# Reading an antibody interface with LptE

The starting design is an antibody Fv directed at the LPS-assembly lipoprotein LptE from Pseudomonadota.

Target sequence: MRRSTRSLVIVTALALGACGFHLRGDVALAPGLQRVHVSSSDTGSPLKSNIEDALRRGGATIEVNPGEGVGEVKMTGVGVTTQVASVGGNARVNEFSMVYHVDLEVSDGAGKALLEKQPIEQHRNFTFDQTQAIGTGSVQDQIRREMERDMTAAIMRRIDAIQRRLAH

Starting design: VH: QVQLVQSGAEVKKPGSSVKVSCKASGGIFFLQTISWVRQAPGQGLEWMGGIQIFFGIANYAQKFQGRVTITADESTSTAYMELSSLRSEDTAVYYCARKMQGGRNYDVFDIWGQGTMVTVSS VL: DIQMTQSPSTLSASVGDRVTITCRASQSIEDYLAWYQQKPGKAPKLLIYKSDKLQSGVPSRFSGSGSGTEFTLTISSLQPDDFATYYCQQVIDVPPTFGGGTKVEIK

The prefixes H: and L: mark the antibody's heavy and light chains, and unprefixed residues belong to the target. Numbering runs sequentially along each chain. All structures and changes in binding here come from computation, not from experiment.

The Fv sits on LptE through its heavy chain. In CDR-H2, H:F54 and H:F55 lie between the target's strands and the helix bearing R144, while H:A58 pairs with the backbone of loop residue T43. CDR-H1 covers F96, F126 and F128, and CDR-H3 reaches T82 and H101. Each mutant is built on and compared with the current lead, initially this design.

## Mutant 1

If we swap in H:F54→Y and H:F55→T, does the binder hold the target any differently?

Prediction: Yes, it is expected to hold less well. In the current lead, H:F54 packs against M98, Q140, I143 and R144, and H:F55 against V80, M98, Y100, R144, M147 and E148. Both replacements bring hydroxyls to this largely nonpolar patch, which may be unfavorable, but the mutant has no reliable pose to confirm that.

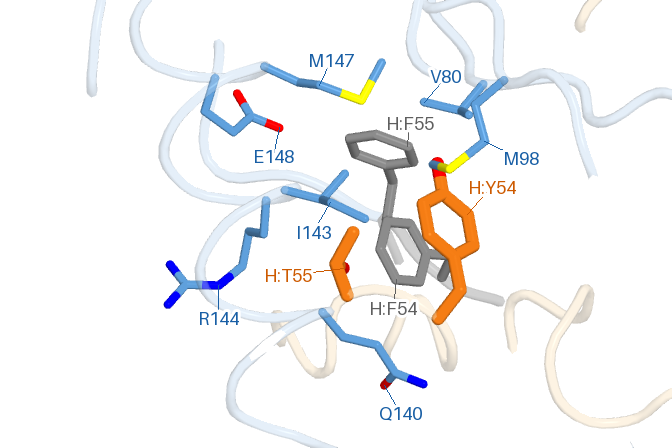
H:F54→Y and H:F55→T near V80, M98 and R144, with old side chains gray, new ones orange and target residues blue. The close-ups each come from a single predicted structure, whose polar contacts are dashed; some don't hold up in repeat predictions, and the text doesn't count them.

## Mutant 2

Does the mutant with H:F55→Y and H:D107→A show enhanced affinity over the current lead?

Prediction: No, computed affinity is greatly diminished. Tyrosine may crowd the space H:F55 occupies or bury an unpaired hydroxyl. H:D107, in CDR-H3, has no lasting target contact but could support its loop. The pose is again uncertain, and neither replacement can be singled out.

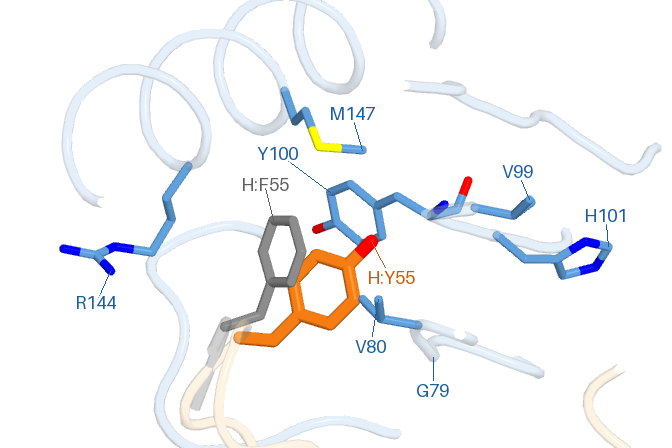
H:F55→Y near V80, Y100, R144 and M147, with the mutant overlaid on the earlier design's pose.

## Mutant 3

Do H:L31→Y and H:R104→W damage binding to the target?

Prediction: They don't; modelled binding is about the same. In CDR-H1, H:Y31 trades leucine's F96 contact and backbone hydrogen bond to T82 for packing on T82 and M98. In CDR-H3, H:W104 loses arginine's contact with H101. The pose shifts, letting L:E30 and L:Y32 engage K117, though L:E30 also nears the like-charged E105. Gains and losses may cancel, and the current lead stays.

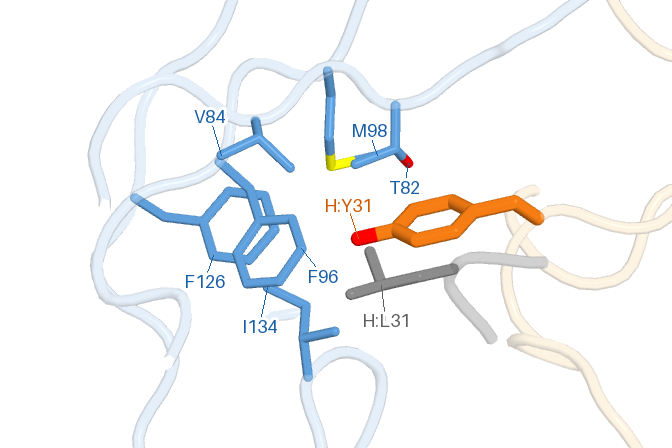
H:L31→Y beside T82, F96, M98 and F126.

## Mutant 4

How does binding shift, if at all, with H:F30→G and H:G56→H?

Prediction: It is not expected to shift appreciably. Glycine gives up the packing of H:F30 against F126, F128 and Q140. In CDR-H2, position 56 goes from grazing G44 and S45 to a backbone hydrogen bond with S45. That bond might offset the missing ring, but the two effects are not separated. Neither replacement is kept.

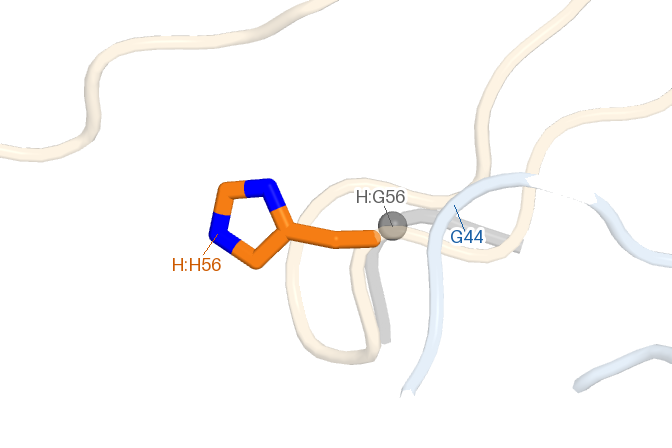
H:G56→H next to G44.

## Mutant 5

How is binding affected by H:F30→N and H:G102→F?

Prediction: Negatively, in the model. H:N30 hydrogen-bonds to Q140 but leaves F126 and F128. In CDR-H3, H:F102 packs on V84 and loses glycine's backbone pairing with T82, while H:Q101 pairs with V84. Since mutant 4 tolerates losing the ring at position 30, a disturbed CDR-H3 backbone is a plausible, unproven cause.

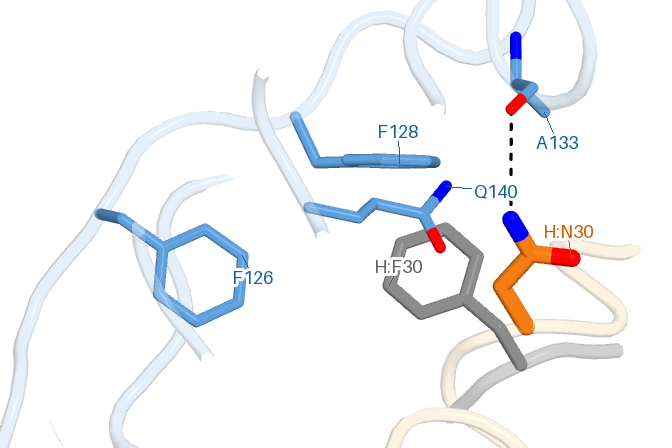
H:F30→N among F126, F128 and Q140.

## Mutant 6

How does the H:F55→L mutant fare against the target compared with the current lead?

Prediction: It is predicted to fare better, and becomes the current lead. Leucine keeps V80, Y100 and R144 but no longer reaches M98, M147 or E148, while H:L31 gains packing on T82. With just one replacement, the credit is clear. A smaller, branched hydrophobe probably fits between strand and helix more comfortably than a rigid ring.

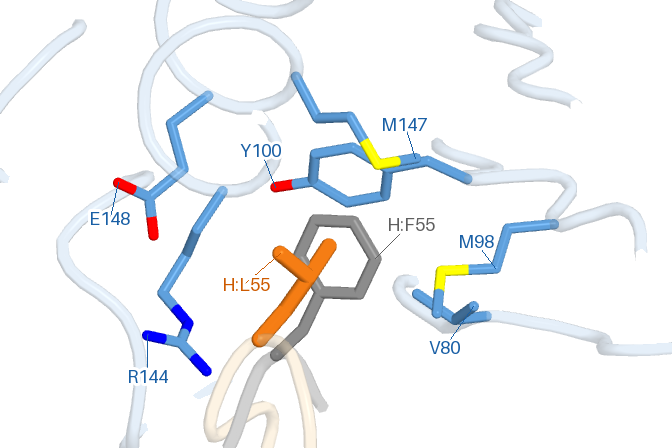
H:F55→L with V80, Y100, R144 and M147.

## Mutant 7

With H:A58→R and L:E30→K swapped in, does the binder's hold change?

Prediction: Yes, it is expected to hold on better, and both replacements enter the current lead. H:R58 retains alanine's backbone bonds with D42 and T43 and adds packing on G44. In CDR-L1, neither glutamate nor lysine makes steady target contact. Added positive charge may suit acidic residues such as D42, although no salt bridge appears at either position and neither replacement is tested alone.

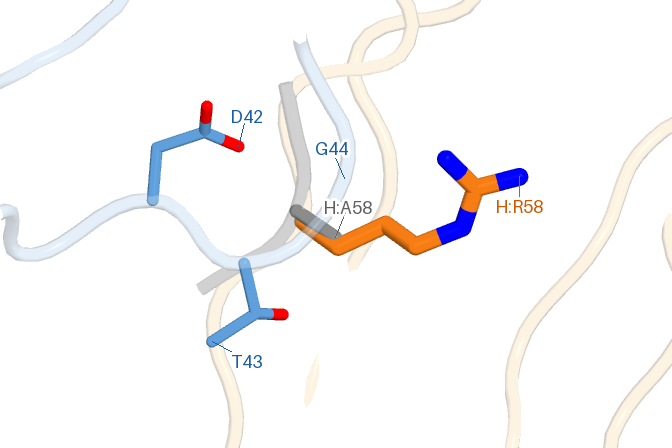
H:A58→R alongside D42, T43 and G44.

## Mutant 8

Does H:Q101→V enhance affinity over the current lead?

Prediction: No, computed affinity is comparable. This CDR-H3 residue only brushes T82, whether it is glutamine or valine. So marginal a contact probably gains little from becoming nonpolar, and glutamine stays.

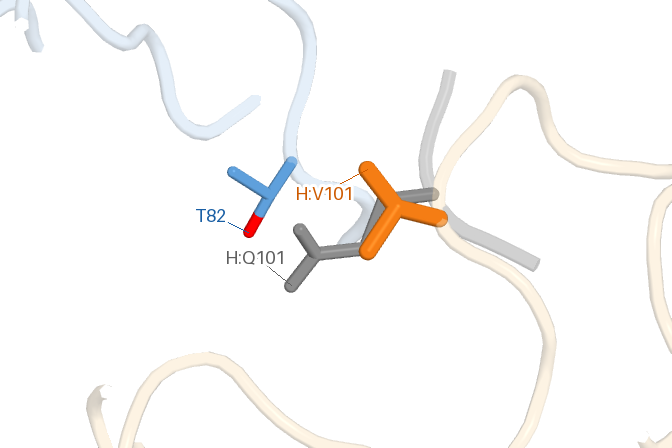
H:Q101→V near T82.

## Mutant 9

Is binding damaged by H:T33→S and H:L55→A?

Prediction: It is; modelled binding suffers badly. Position 33, in CDR-H1, skims V80 before and after. H:A55 still touches V80 but cannot reach Y100 or R144 as leucine does. The likeliest explanation is an underfilled space at position 55, though serine may contribute.

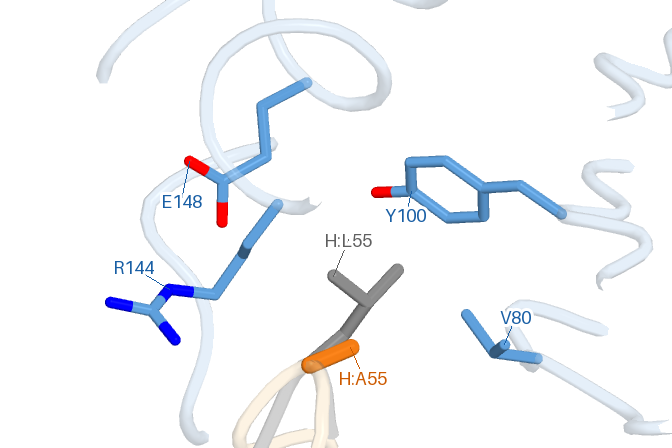
H:L55→A with V80, Y100 and R144.

## Mutant 10

Which way, if any, does binding shift with H:F30→W and H:F54→L?

Prediction: It is predicted to shift upward, and this pair joins the current lead. H:W30 keeps F126, F128 and Q140 and extends to I143. H:L54 keeps M98, Q140 and R144 but gives up I143 and the backbone bond to R144. The larger ring may take over space the smaller neighbor vacates, so credit belongs to the pair. H:N59 gains hydrogen bonds to S41 and V78, and framework residue H:E74 exchanges its R144 salt bridge for a hydrogen bond to Q140.

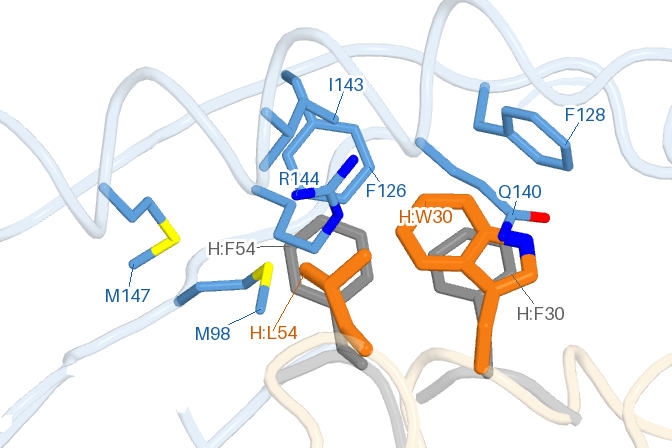
H:F30→W and H:F54→L among M98, F126, F128, Q140, I143 and R144.

## Mutant 11

How does H:G103→Y affect binding?

Prediction: Hardly at all, by the computation. The CDR-H3 glycine lies lightly against T81 and Q83. Tyrosine adds a backbone hydrogen bond to T81, but its ring finds no packing partner, which may explain the lack of benefit. The current lead keeps glycine.

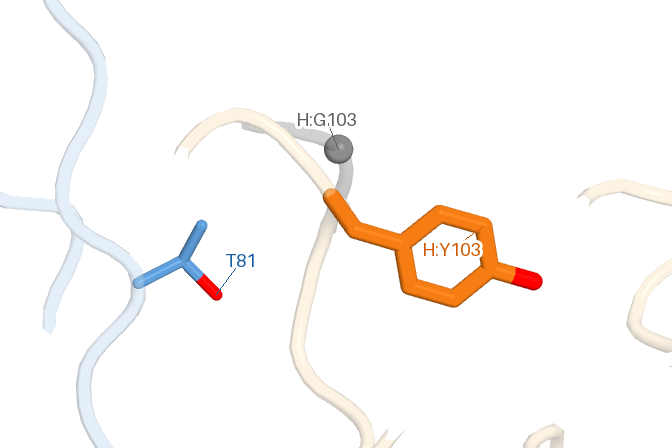
H:G103→Y beside T81.

## Mutant 12

Compared with the current lead, how does the H:R58→Y mutant fare?

Prediction: It is expected to fare far worse. Tyrosine keeps the D42 bond and G44 packing, and even packs on and hydrogen-bonds to T43. However, the backbone-to-backbone pairing with T43 disappears, along with the positive charge, and H:K99 in CDR-H3 loses its bond to T81. These losses apparently outweigh the new contacts.

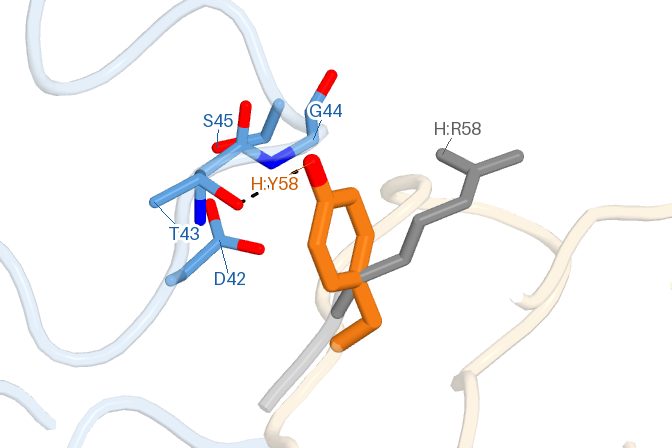
H:R58→Y against the loop from D42 to S45.

## Mutant 13

If H:I57→L and H:R58→D go in, does the binder hold on any differently?

Prediction: Yes, its predicted hold is much weaker. H:L57 touches the same residues as isoleucine: D42, V78, G79 and Y100. H:D58 forms hydrogen bonds with T43 and G44 but loses the backbone pairing and places a negative charge near D42. H:N59 also lets go of S41 and V78. Repulsion and a disturbed loop contact are likely causes, although leucine cannot be cleared.

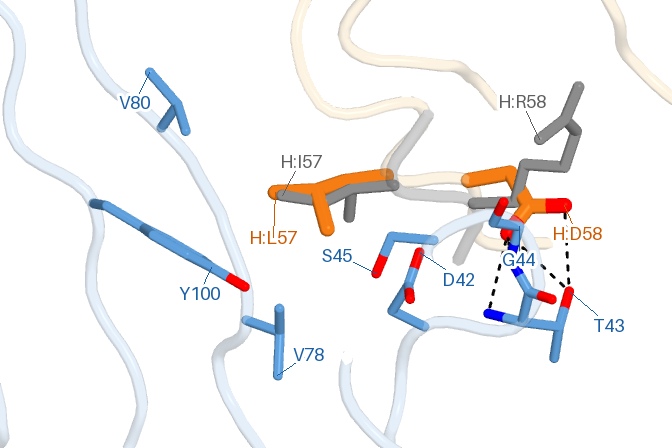
H:I57→L and H:R58→D near D42, T43, V78 and Y100.

## Mutant 14

Is affinity enhanced over the current lead by H:L31→I and H:Q52→R?

Prediction: No, modelled affinity falls sharply. H:I31 retains packing on T82 and F96 but loses M98, F126 and the backbone bond to T82. In CDR-H2, H:R52 touches G79 instead of V80, and H:K99 loses its bond to the V80 backbone. Isoleucine's branching near the main chain or arginine's bulk and charge could each unsettle the fit along this strand.

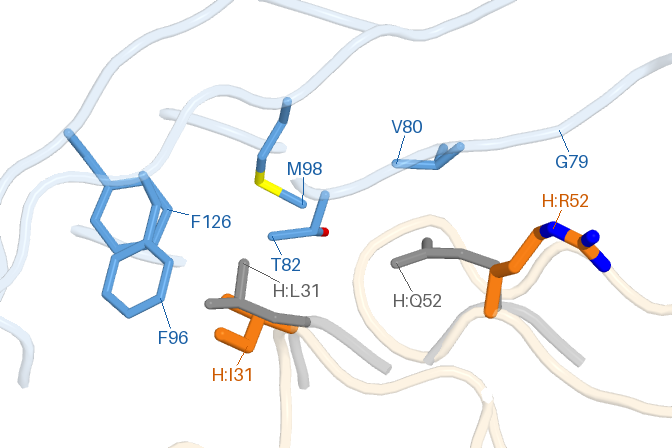
H:L31→I and H:Q52→R near G79, V80, T82, F96 and M98.

## Mutant 15

Do H:R58→W and H:Q101→Y harm binding?

Prediction: They do; computed binding suffers. H:Y101 extends its packing from T82 to V84 and F96. H:W58, however, pairs with the backbone of G44 instead of T43 and loses D42, while H:G56 loses its bond to S45. As in mutants 12 and 13, a displaced loop pairing may be responsible, though the two replacements are not separated.

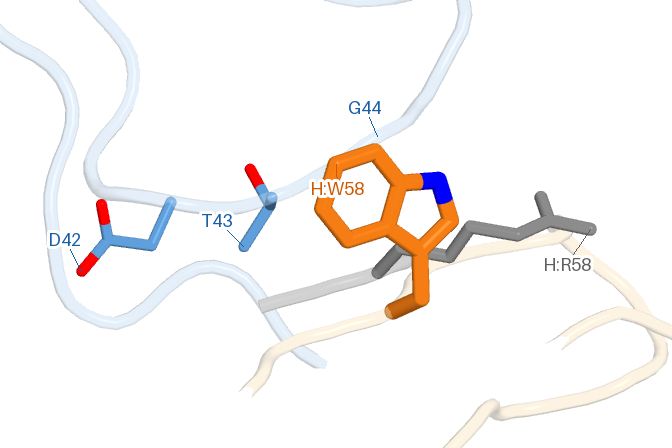
H:R58→W beside D42, T43 and G44.

## What LptE asks of a binder

The best design overall is mutant 10, which carries H:F30→W, H:F54→L, H:F55→L, H:A58→R and L:E30→K. It is predicted to bind far better than the starting design, and its modelled interface is confident.

Final design: VH: QVQLVQSGAEVKKPGSSVKVSCKASGGIFWLQTISWVRQAPGQGLEWMGGIQILLGIRNYAQKFQGRVTITADESTSTAYMELSSLRSEDTAVYYCARKMQGGRNYDVFDIWGQGTMVTVSS VL: DIQMTQSPSTLSASVGDRVTITCRASQSIKDYLAWYQQKPGKAPKLLIYKSDKLQSGVPSRFSGSGSGTEFTLTISSLQPDDFATYYCQQVIDVPPTFGGGTKVEIK

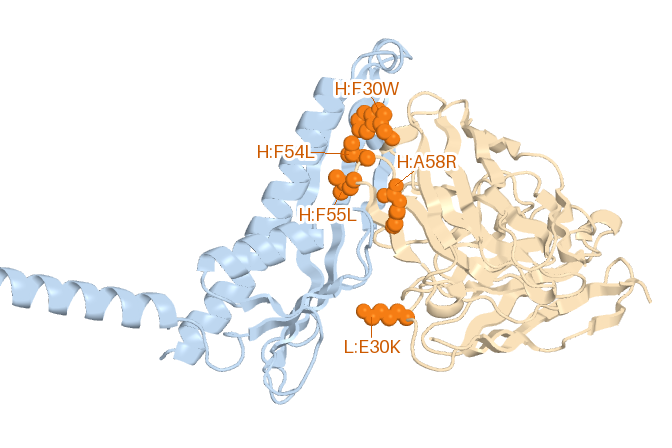
The whole final complex, with the target pale blue, the binder pale orange and side chains that differ from the start as orange spheres.

The predictions favor well-fitted hydrophobes between the target's strands and helix. The clearest case is leucine at H:55, against V80, Y100 and R144. Phenylalanine does less well there, and mutants carrying alanine, threonine or tyrosine lose ground, each with a second replacement. Leucine at H:54 and tryptophan at H:30 are favored together, covering M98, F126, F128, Q140 and I143.

Along the D42 loop, the predictions favor arginine at H:58 with its backbone paired to T43, flanked by H:I57 and H:N59. Aromatic or acidic residues at H:58 are best avoided. Along the V80 strand, they support retaining H:L31, a compact neutral H:Q52 and the H:G102 backbone bond to T82, although this evidence comes from paired replacements. H:101 and H:103 tolerate some change without benefit. Throughout, the models favor fit and preserved backbone pairing over simply adding contacts.